Interviewer: The target is a hydrogenase maturation protease from the TACK group, or possibly one domain of it: MSKKTAVIGLGNTLMADEGVGVKVVKELKKQALPPNVEVYEAGTPGLFLISLIEGFDKVILVDAVELKGPPGTIYRLSFEEGLFETSSPTSMHEIDAITALKIAKHTGKLPREVVIVGIEPKVVELGEGLSPEVEAAIPKAVKLLLNELKT

The starting design is a 93-residue minibinder: SEQEEEDEKFIDYLVDVFSNPWLGIMRRGERVSSEEIRELVGMLSYLSGGLTEEELEESYRLLEGVNEMSEEELRRAFRRVFQIFIRAYRRNQ

Computed backbone of the complex, before any changes:
Amino acid sequence: MSKKTAVIGLGNTLMADEGVGVKVVKELKKQALPPNVEVYEAGTPGLFLISLIEGFDKVILVDAVELKGPPGTIYRLSFEEGLFETSSPTSMHEIDAITALKIAKHTGKLPREVVIVGIEPKVVELGEGLSPEVEAAIPKAVKLLLNELKT
Amino acid sequence: SEQEEEDEKFIDYLVDVFSNPWLGIMRRGERVSSEEIRELVGMLSYLSGGLTEEELEESYRLLEGVNEMSEEELRRAFRRVFQIFIRAYRRNQ
């Protein structure tokens, strides 16, 4: 029985460190991946995220996530275990993604397993390019994703 | 019922999440576009399994004039739109 898995890079590459999710999955695409794995550079899909995730057994979202850790910190969060709150807006696409997942859950379209691989941003403002700390996290995030995909 | 209570709480959440960004746009003197309205209603139709023609027309009518609404008016309009969505979803299961 083959588990169908998607890895989806989120973020706005025109907003400095908010583009890290897209850049991580660009690097992931260069790796040898199992045939049951699809990788998407989705950017900021809003509610269309629901149509991207529908039909997968497992989804891994890669995104900038602000949890007040040091810049470049990598988090592995289960959507169900996380019990995400909307306390303060940190990123528009992060809010949209959590909302999309909650709608998918309420409407029976949520994959059985949803993992969020988050990278702590440093600079979130208009501009291309990642801060050095966040850039340095990319190889580590790719390694974490490759390990995640072995299971 | 417990399901109705859960649906009402979820609708409350959706109202908060969707109202605040649109209110922010309008408070900056910008306008919510008809494309944004069409995208929202279209996605709700998709997620519910399909809104009827009457439900689509009502959803669009409820959001008509959004740029001239008060915060209270916008929240009421969203609440009605999300109620339509949830009822359609439950009907189409």

Where do they meet?

Designer: Every structure and outcome here is a computational prediction, not a measurement. The binder's first helix lays Phe10, Tyr13, Leu14 and Val17 along a target helix bearing Thr99, Lys102, Ile103 and His106. Its second helix reaches the target's Leu47, Phe48, Ile50 and Ser51, and its fourth touches Thr107. Both chains have a Leu47, so ownership matters.

Interviewer: In the first round, would L14P/R90Y hurt how the binder sticks?

Designer: Yes, it's predicted to hurt, and no reliable pose emerges. The binder's Leu14 rests on the target's Ile103, while Arg90, in helix four, only grazes His106. Proline probably disrupts the first helix, though the mutations aren't tested separately.

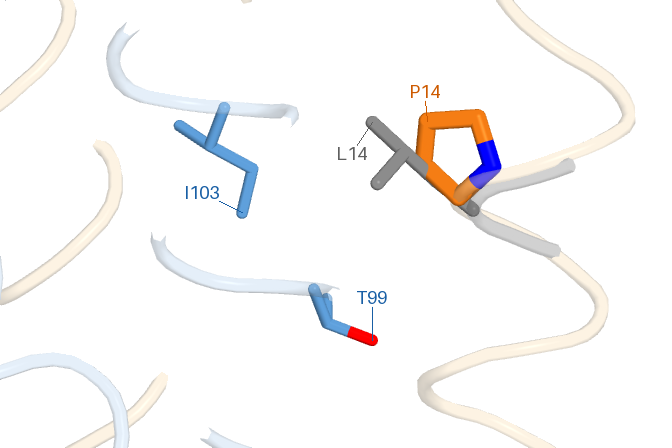
L14P near the target's Thr99 and Ile103, with the old side chain gray, the new one orange and target residues blue. In every panel, a dashed line is a polar contact in that particular model; some don't hold up in repeat predictions, and the text doesn't count them.

Interviewer: Is binding impaired by F10I/Y13S?

Designer: Yes, predicted binding is impaired, and the pose becomes uncertain. The binder's Phe10 covers the target's Ile103 and His106, while Tyr13 lies against Lys102 and hydrogen-bonds to Thr99. Removing both rings plausibly leaves too little surface to grip that helix.

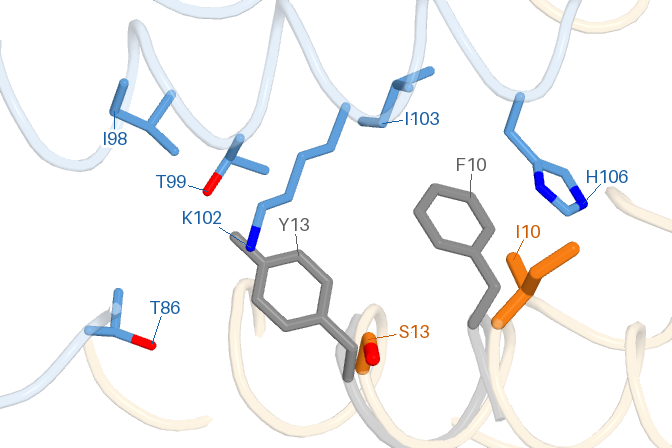
F10I/Y13S beside the target's Thr99, Lys102, Ile103 and His106.

Interviewer: How does affinity change with F10S alone?

Designer: Predicted affinity falls, again without a dependable pose. This isolates binder position 10: a small, polar serine presumably cannot replace the ring's cover over the target's Ile103 and His106.

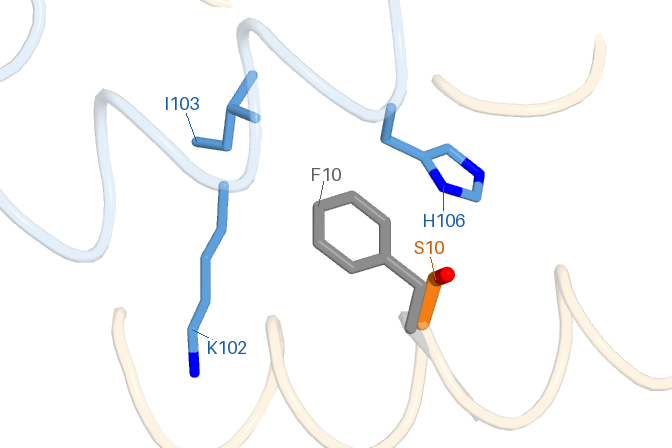
F10S with the target's Lys102, Ile103 and His106.

Interviewer: Does F18R/Y89H favor binding or disfavor it?

Designer: The prediction favors it strongly, making this the best design so far. Binder position 18, in helix one, gives up the target's Leu47 and merely brushes Ile95. In helix four, His89 keeps tyrosine's packing against the target's Thr107 but loses its hydrogen bond to that backbone. The pose shifts: the binder's Val17 leaves the target's Thr99, Ser19's backbone hydrogen-bonds there, and Pro21 settles against Asp96 and Thr99. That rearrangement may explain the gain, but neither mutation can claim it alone.

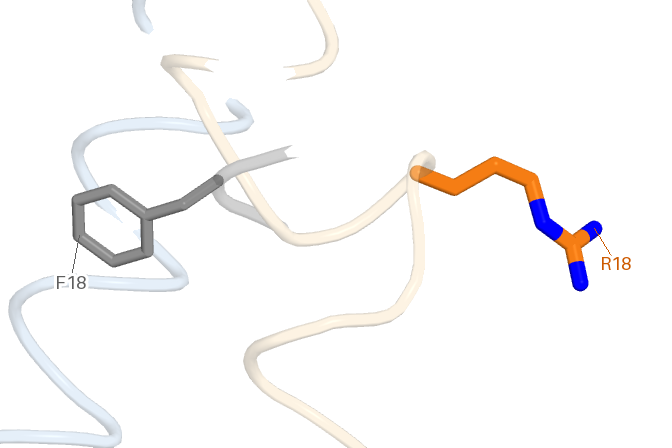
F18R, with no target residue close enough to be drawn.

Interviewer: With both carried forward, what is the impact of E6D/L47P?

Designer: Predicted binding strength drops sharply, leaving no convincing pose. The binder's Glu6, in helix one, scarcely reaches the target's His106, but its Leu47 sits against Ile50 and Lys109. Proline lacks the backbone hydrogen that helices rely on, making it the likelier culprit.

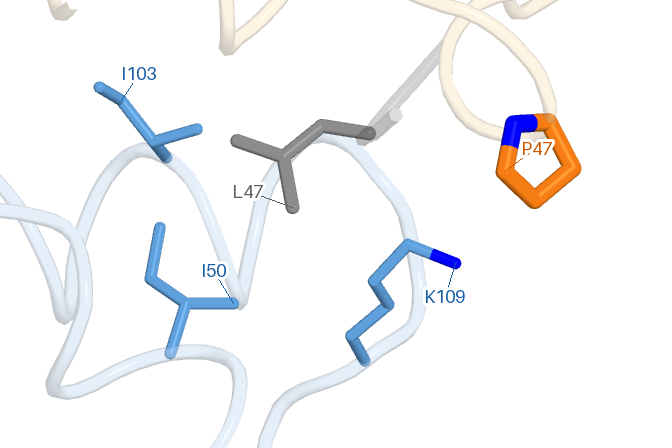
L47P near the target's Ile50, Ile103 and Lys109.

Interviewer: What does P21Q/M26I/L56V do to binding?

Designer: Nothing, roughly, as modelled, so it isn't kept. Binder position 21 trades packing on the target's Asp96 and Thr99 for packing on Met92 and a hydrogen bond to Asp96. Positions 26 and 56, in helices one and three, make no lasting contact either way. The binder's Arg18 gains a salt bridge to Asp96, while Ser19, Trp22 and Phe85 each lose a contact, perhaps evening things out.

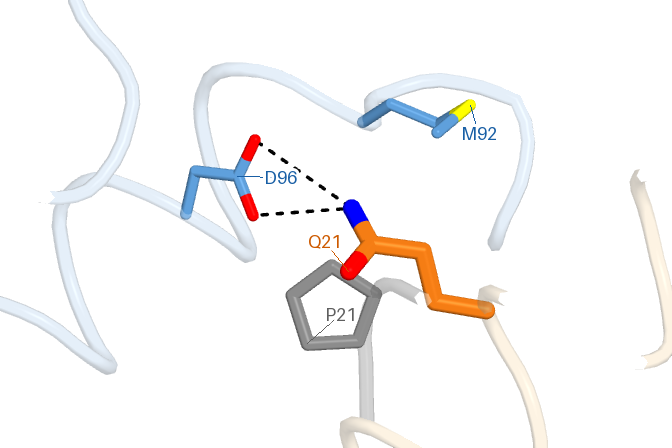
P21Q beside the target's Met92 and Asp96.

Interviewer: Would F10I/L47E weaken the binder's hold?

Designer: Yes, it's expected to hurt badly, with no trustworthy pose. The binder loses the ring spanning the target's Lys102, Ile103 and His106, and puts a charge where leucine met Ile50 and Lys109. Glutamate could pair with that lysine, but probably suits the greasy isoleucine poorly.

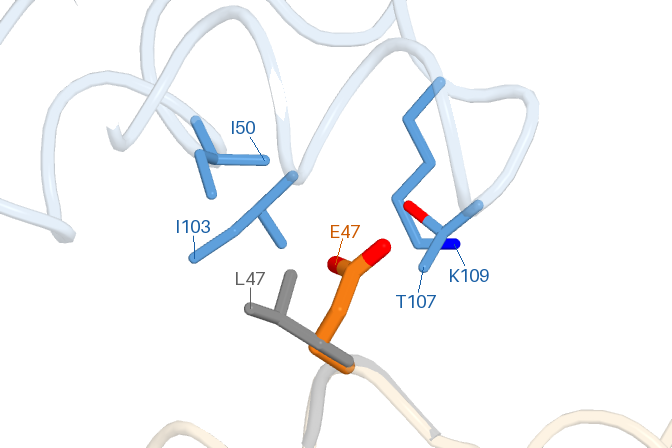
L47E among the target's Ile50, Ile103, Thr107 and Lys109.

Interviewer: Does Y13N/F85A impair binding?

Designer: Yes, severely in the prediction, and the pose is unresolved. The binder's Tyr13 leans on the target's Lys102, and Phe85, in helix four, on Ile103 and Thr107. Both replacements are much smaller, so lost packing is a reasonable guess.

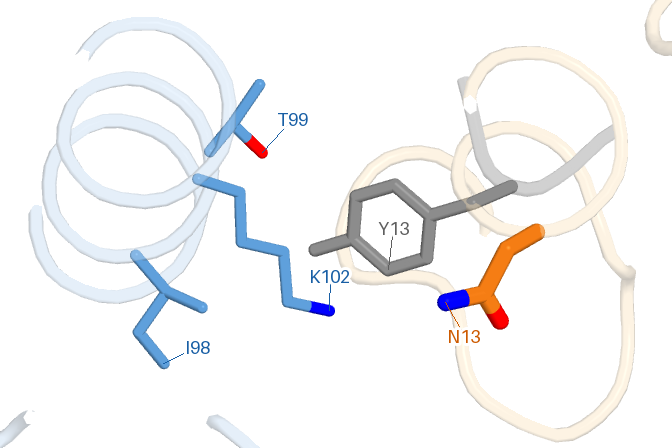
Y13N near the target's Ile98, Thr99 and Lys102.

Interviewer: What happens to affinity with P21N/W22L/L47I?

Designer: Predicted affinity rises, and this becomes the best design so far. The binder's Ile47 keeps leucine's contacts with the target's Ile50 and Lys109 and adds Ile103 and Thr107. Asn21 moves from the target's Asp96 and Thr99 to Met92, while Leu22 gives up tryptophan's contact with the target's Leu47. Elsewhere, the binder's Tyr46 gains packing on Ser51, Ser19 loses its hydrogen bond, and Phe85 leaves Thr107. Branched isoleucine may fit its pocket better, but the credit belongs to the set.

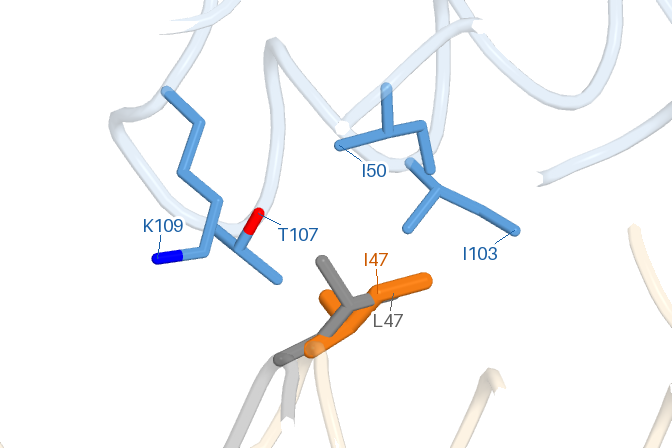
L47I among the target's Ile50, Ile103, Thr107 and Lys109.

Interviewer: On that new design, does R18F favor binding or disfavor it?

Designer: It favors predicted binding, so it's kept. The binder's Arg18 has a salt bridge to the target's Asp96 at this stage; phenylalanine instead packs against the target's Leu47 and Ile95. The binder's Tyr13 also regains its hydrogen bond to Thr99. Covering that hydrophobic patch seems worth more here than the charge pair. The earlier gain may therefore have owed more to His89 than to arginine, though the surroundings have changed.

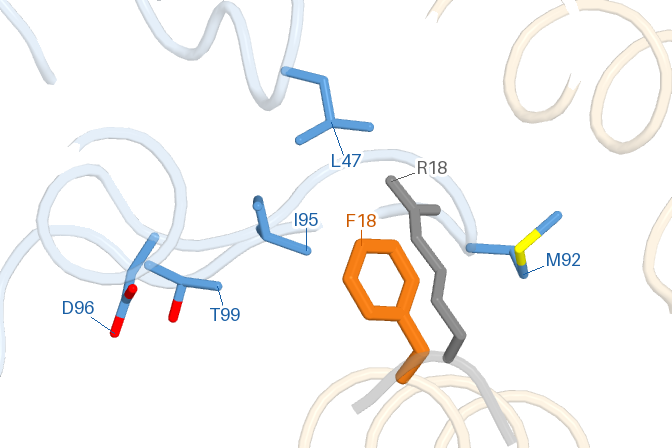
R18F with the target's Leu47, Met92, Ile95, Asp96 and Thr99.

Interviewer: How does E6Q/F10W/F18R affect binding strength?

Designer: Computed binding strength decreases steeply, and no firm pose remains. The binder's Glu6 is only marginally in touch with the target's His106. Arg18 undoes the previous gain, yet earlier designs docked with it. That casts suspicion on Trp10, which may be too bulky against the target's Lys102, Ile103 and His106.

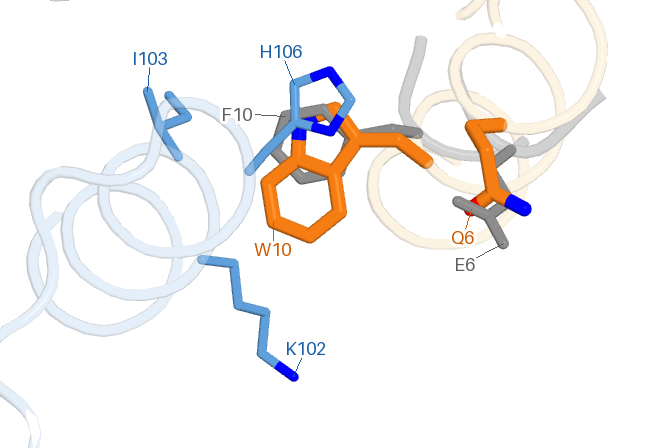
F10W and E6Q near the target's Lys102, Ile103 and His106.

Interviewer: A verdict on F18T/I47D/R90S?

Designer: Decline, and a large predicted one. The binder's Thr18 loses the target's Leu47 and Ile95, and Ser90 loses a faint touch on His106. Asp47 keeps Ile50 and forms a salt bridge and a backbone hydrogen bond with the target's Lys109, but drops Leu47, Ile103 and Thr107. The binder's Ile25 picks up Thr90, while Tyr46 loses its hydrogen bond to Glu54. The new contacts apparently cannot repay the lost hydrophobic packing.

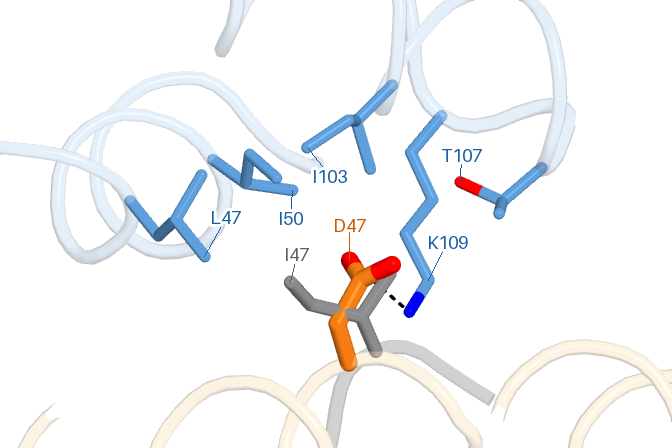
I47D among the target's Leu47, Ile50, Ile103, Thr107 and Lys109.

Interviewer: Would E39S hurt binding?

Designer: No, likely no real effect in the prediction, so Glu39 stays. This residue in the binder's second helix hydrogen-bonds to the target's His93, whereas serine only skims His93 and Phe48. That bond seems dispensable.

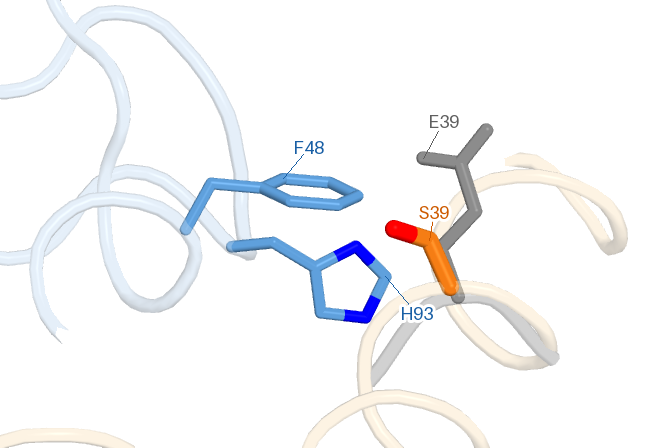
E39S beside the target's Phe48 and His93.

Interviewer: Is binding impaired by F10S/F18I/E36I?

Designer: Yes, heavily, by prediction, with no credible pose. The binder loses the rings that cover the target's Ile103 and His106 and its Leu47 and Ile95. Glu36, in helix two, only brushes the target's loop from Ser91 to His93. F10S already hurt on its own, so it probably contributes.

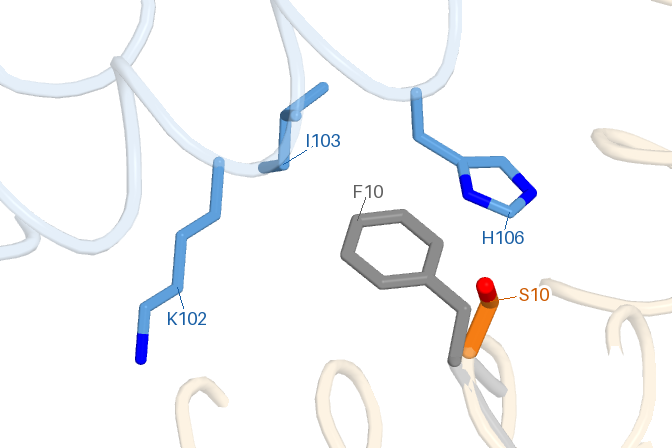
F10S against the target's Lys102, Ile103 and His106.

Interviewer: Describe the change in affinity from F18L/V32G/I47M.

Designer: Predicted affinity falls a long way, and the pose is no longer clear. Binder positions 18 and 47 stay hydrophobic but change shape, while glycine removes the loop side chain resting on the target's Met92. Greasiness alone may not suffice, or the loop may loosen; this round can't tell which.

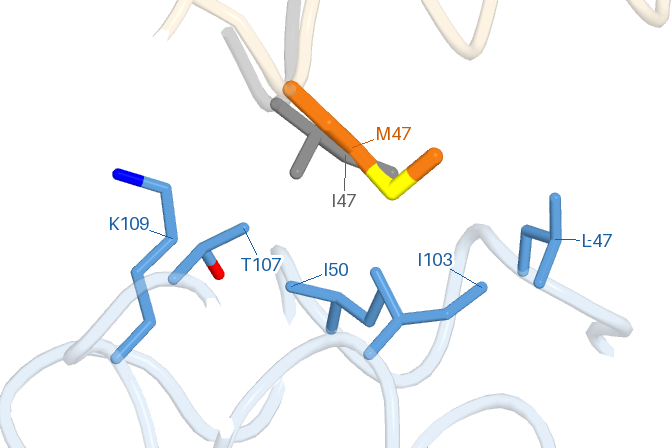
I47M among the target's Leu47, Ile50, Ile103, Thr107 and Lys109.

Interviewer: Does N21R favor binding or disfavor it?

Designer: Neither, it seems from the prediction, so Asn21 stays. This binder asparagine lightly touches the target's Pro89 and Met92. Arginine packs on Met92 and forms a salt bridge with Asp96, so the contacts don't explain the lack of gain.

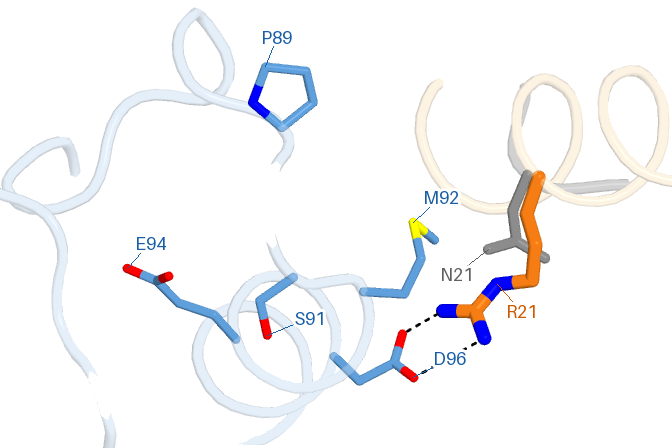
N21R near the target's Pro89, Met92 and Asp96.

Interviewer: Which design comes out best overall?

Designer: The one carrying P21N/W22L/L47I/Y89H, with Phe18 restored. It's predicted to bind far better than the start, with a confidently modelled interface: SEQEEEDEKFIDYLVDVFSNNLLGIMRRGERVSSEEIRELVGMLSYISGGLTEEELEESYRLLEGVNEMSEEELRRAFRRVFQIFIRAHRRNQ

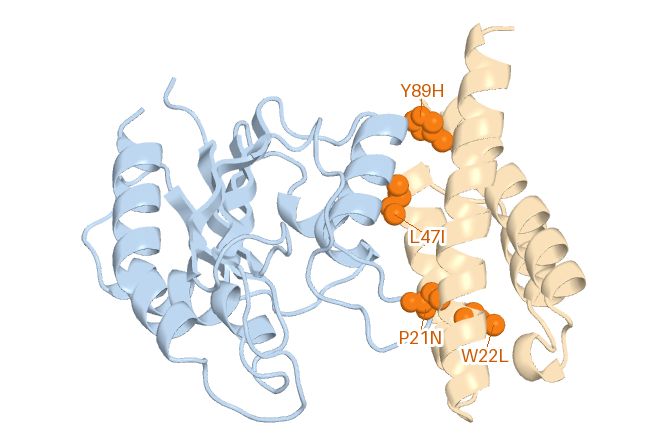
The final complex, with the target pale blue, the binder pale orange and side chains that differ from the start as orange spheres.

Interviewer: What does this target want from a binder?

Designer: The predictions favor well-fitted hydrophobic packing. The clearest cases are binder Phe10 across the target's Lys102, Ile103 and His106, and Phe18 against its Leu47 and Ile95. Evidence from combined mutations also supports isoleucine at binder position 47, between the target's Ile50, Ile103, Thr107 and Lys109. It supports keeping Tyr13 by Thr99 and Lys102, Leu14 and Phe85 on Ile103, and His89 on Thr107. The binder's Leu22, Val32, Ile37 and Leu40 gather around the target's Met92, though their individual worth is untested.

Binder positions 21 and 39 look tolerant of polar substitutions, and an added salt bridge to the target's Asp96 brings no clear predicted benefit. The predictions argue against prolines at 14 or 47, acidic residues at 47, shrinking the interface rings, and replacing Phe10, even with a larger aromatic.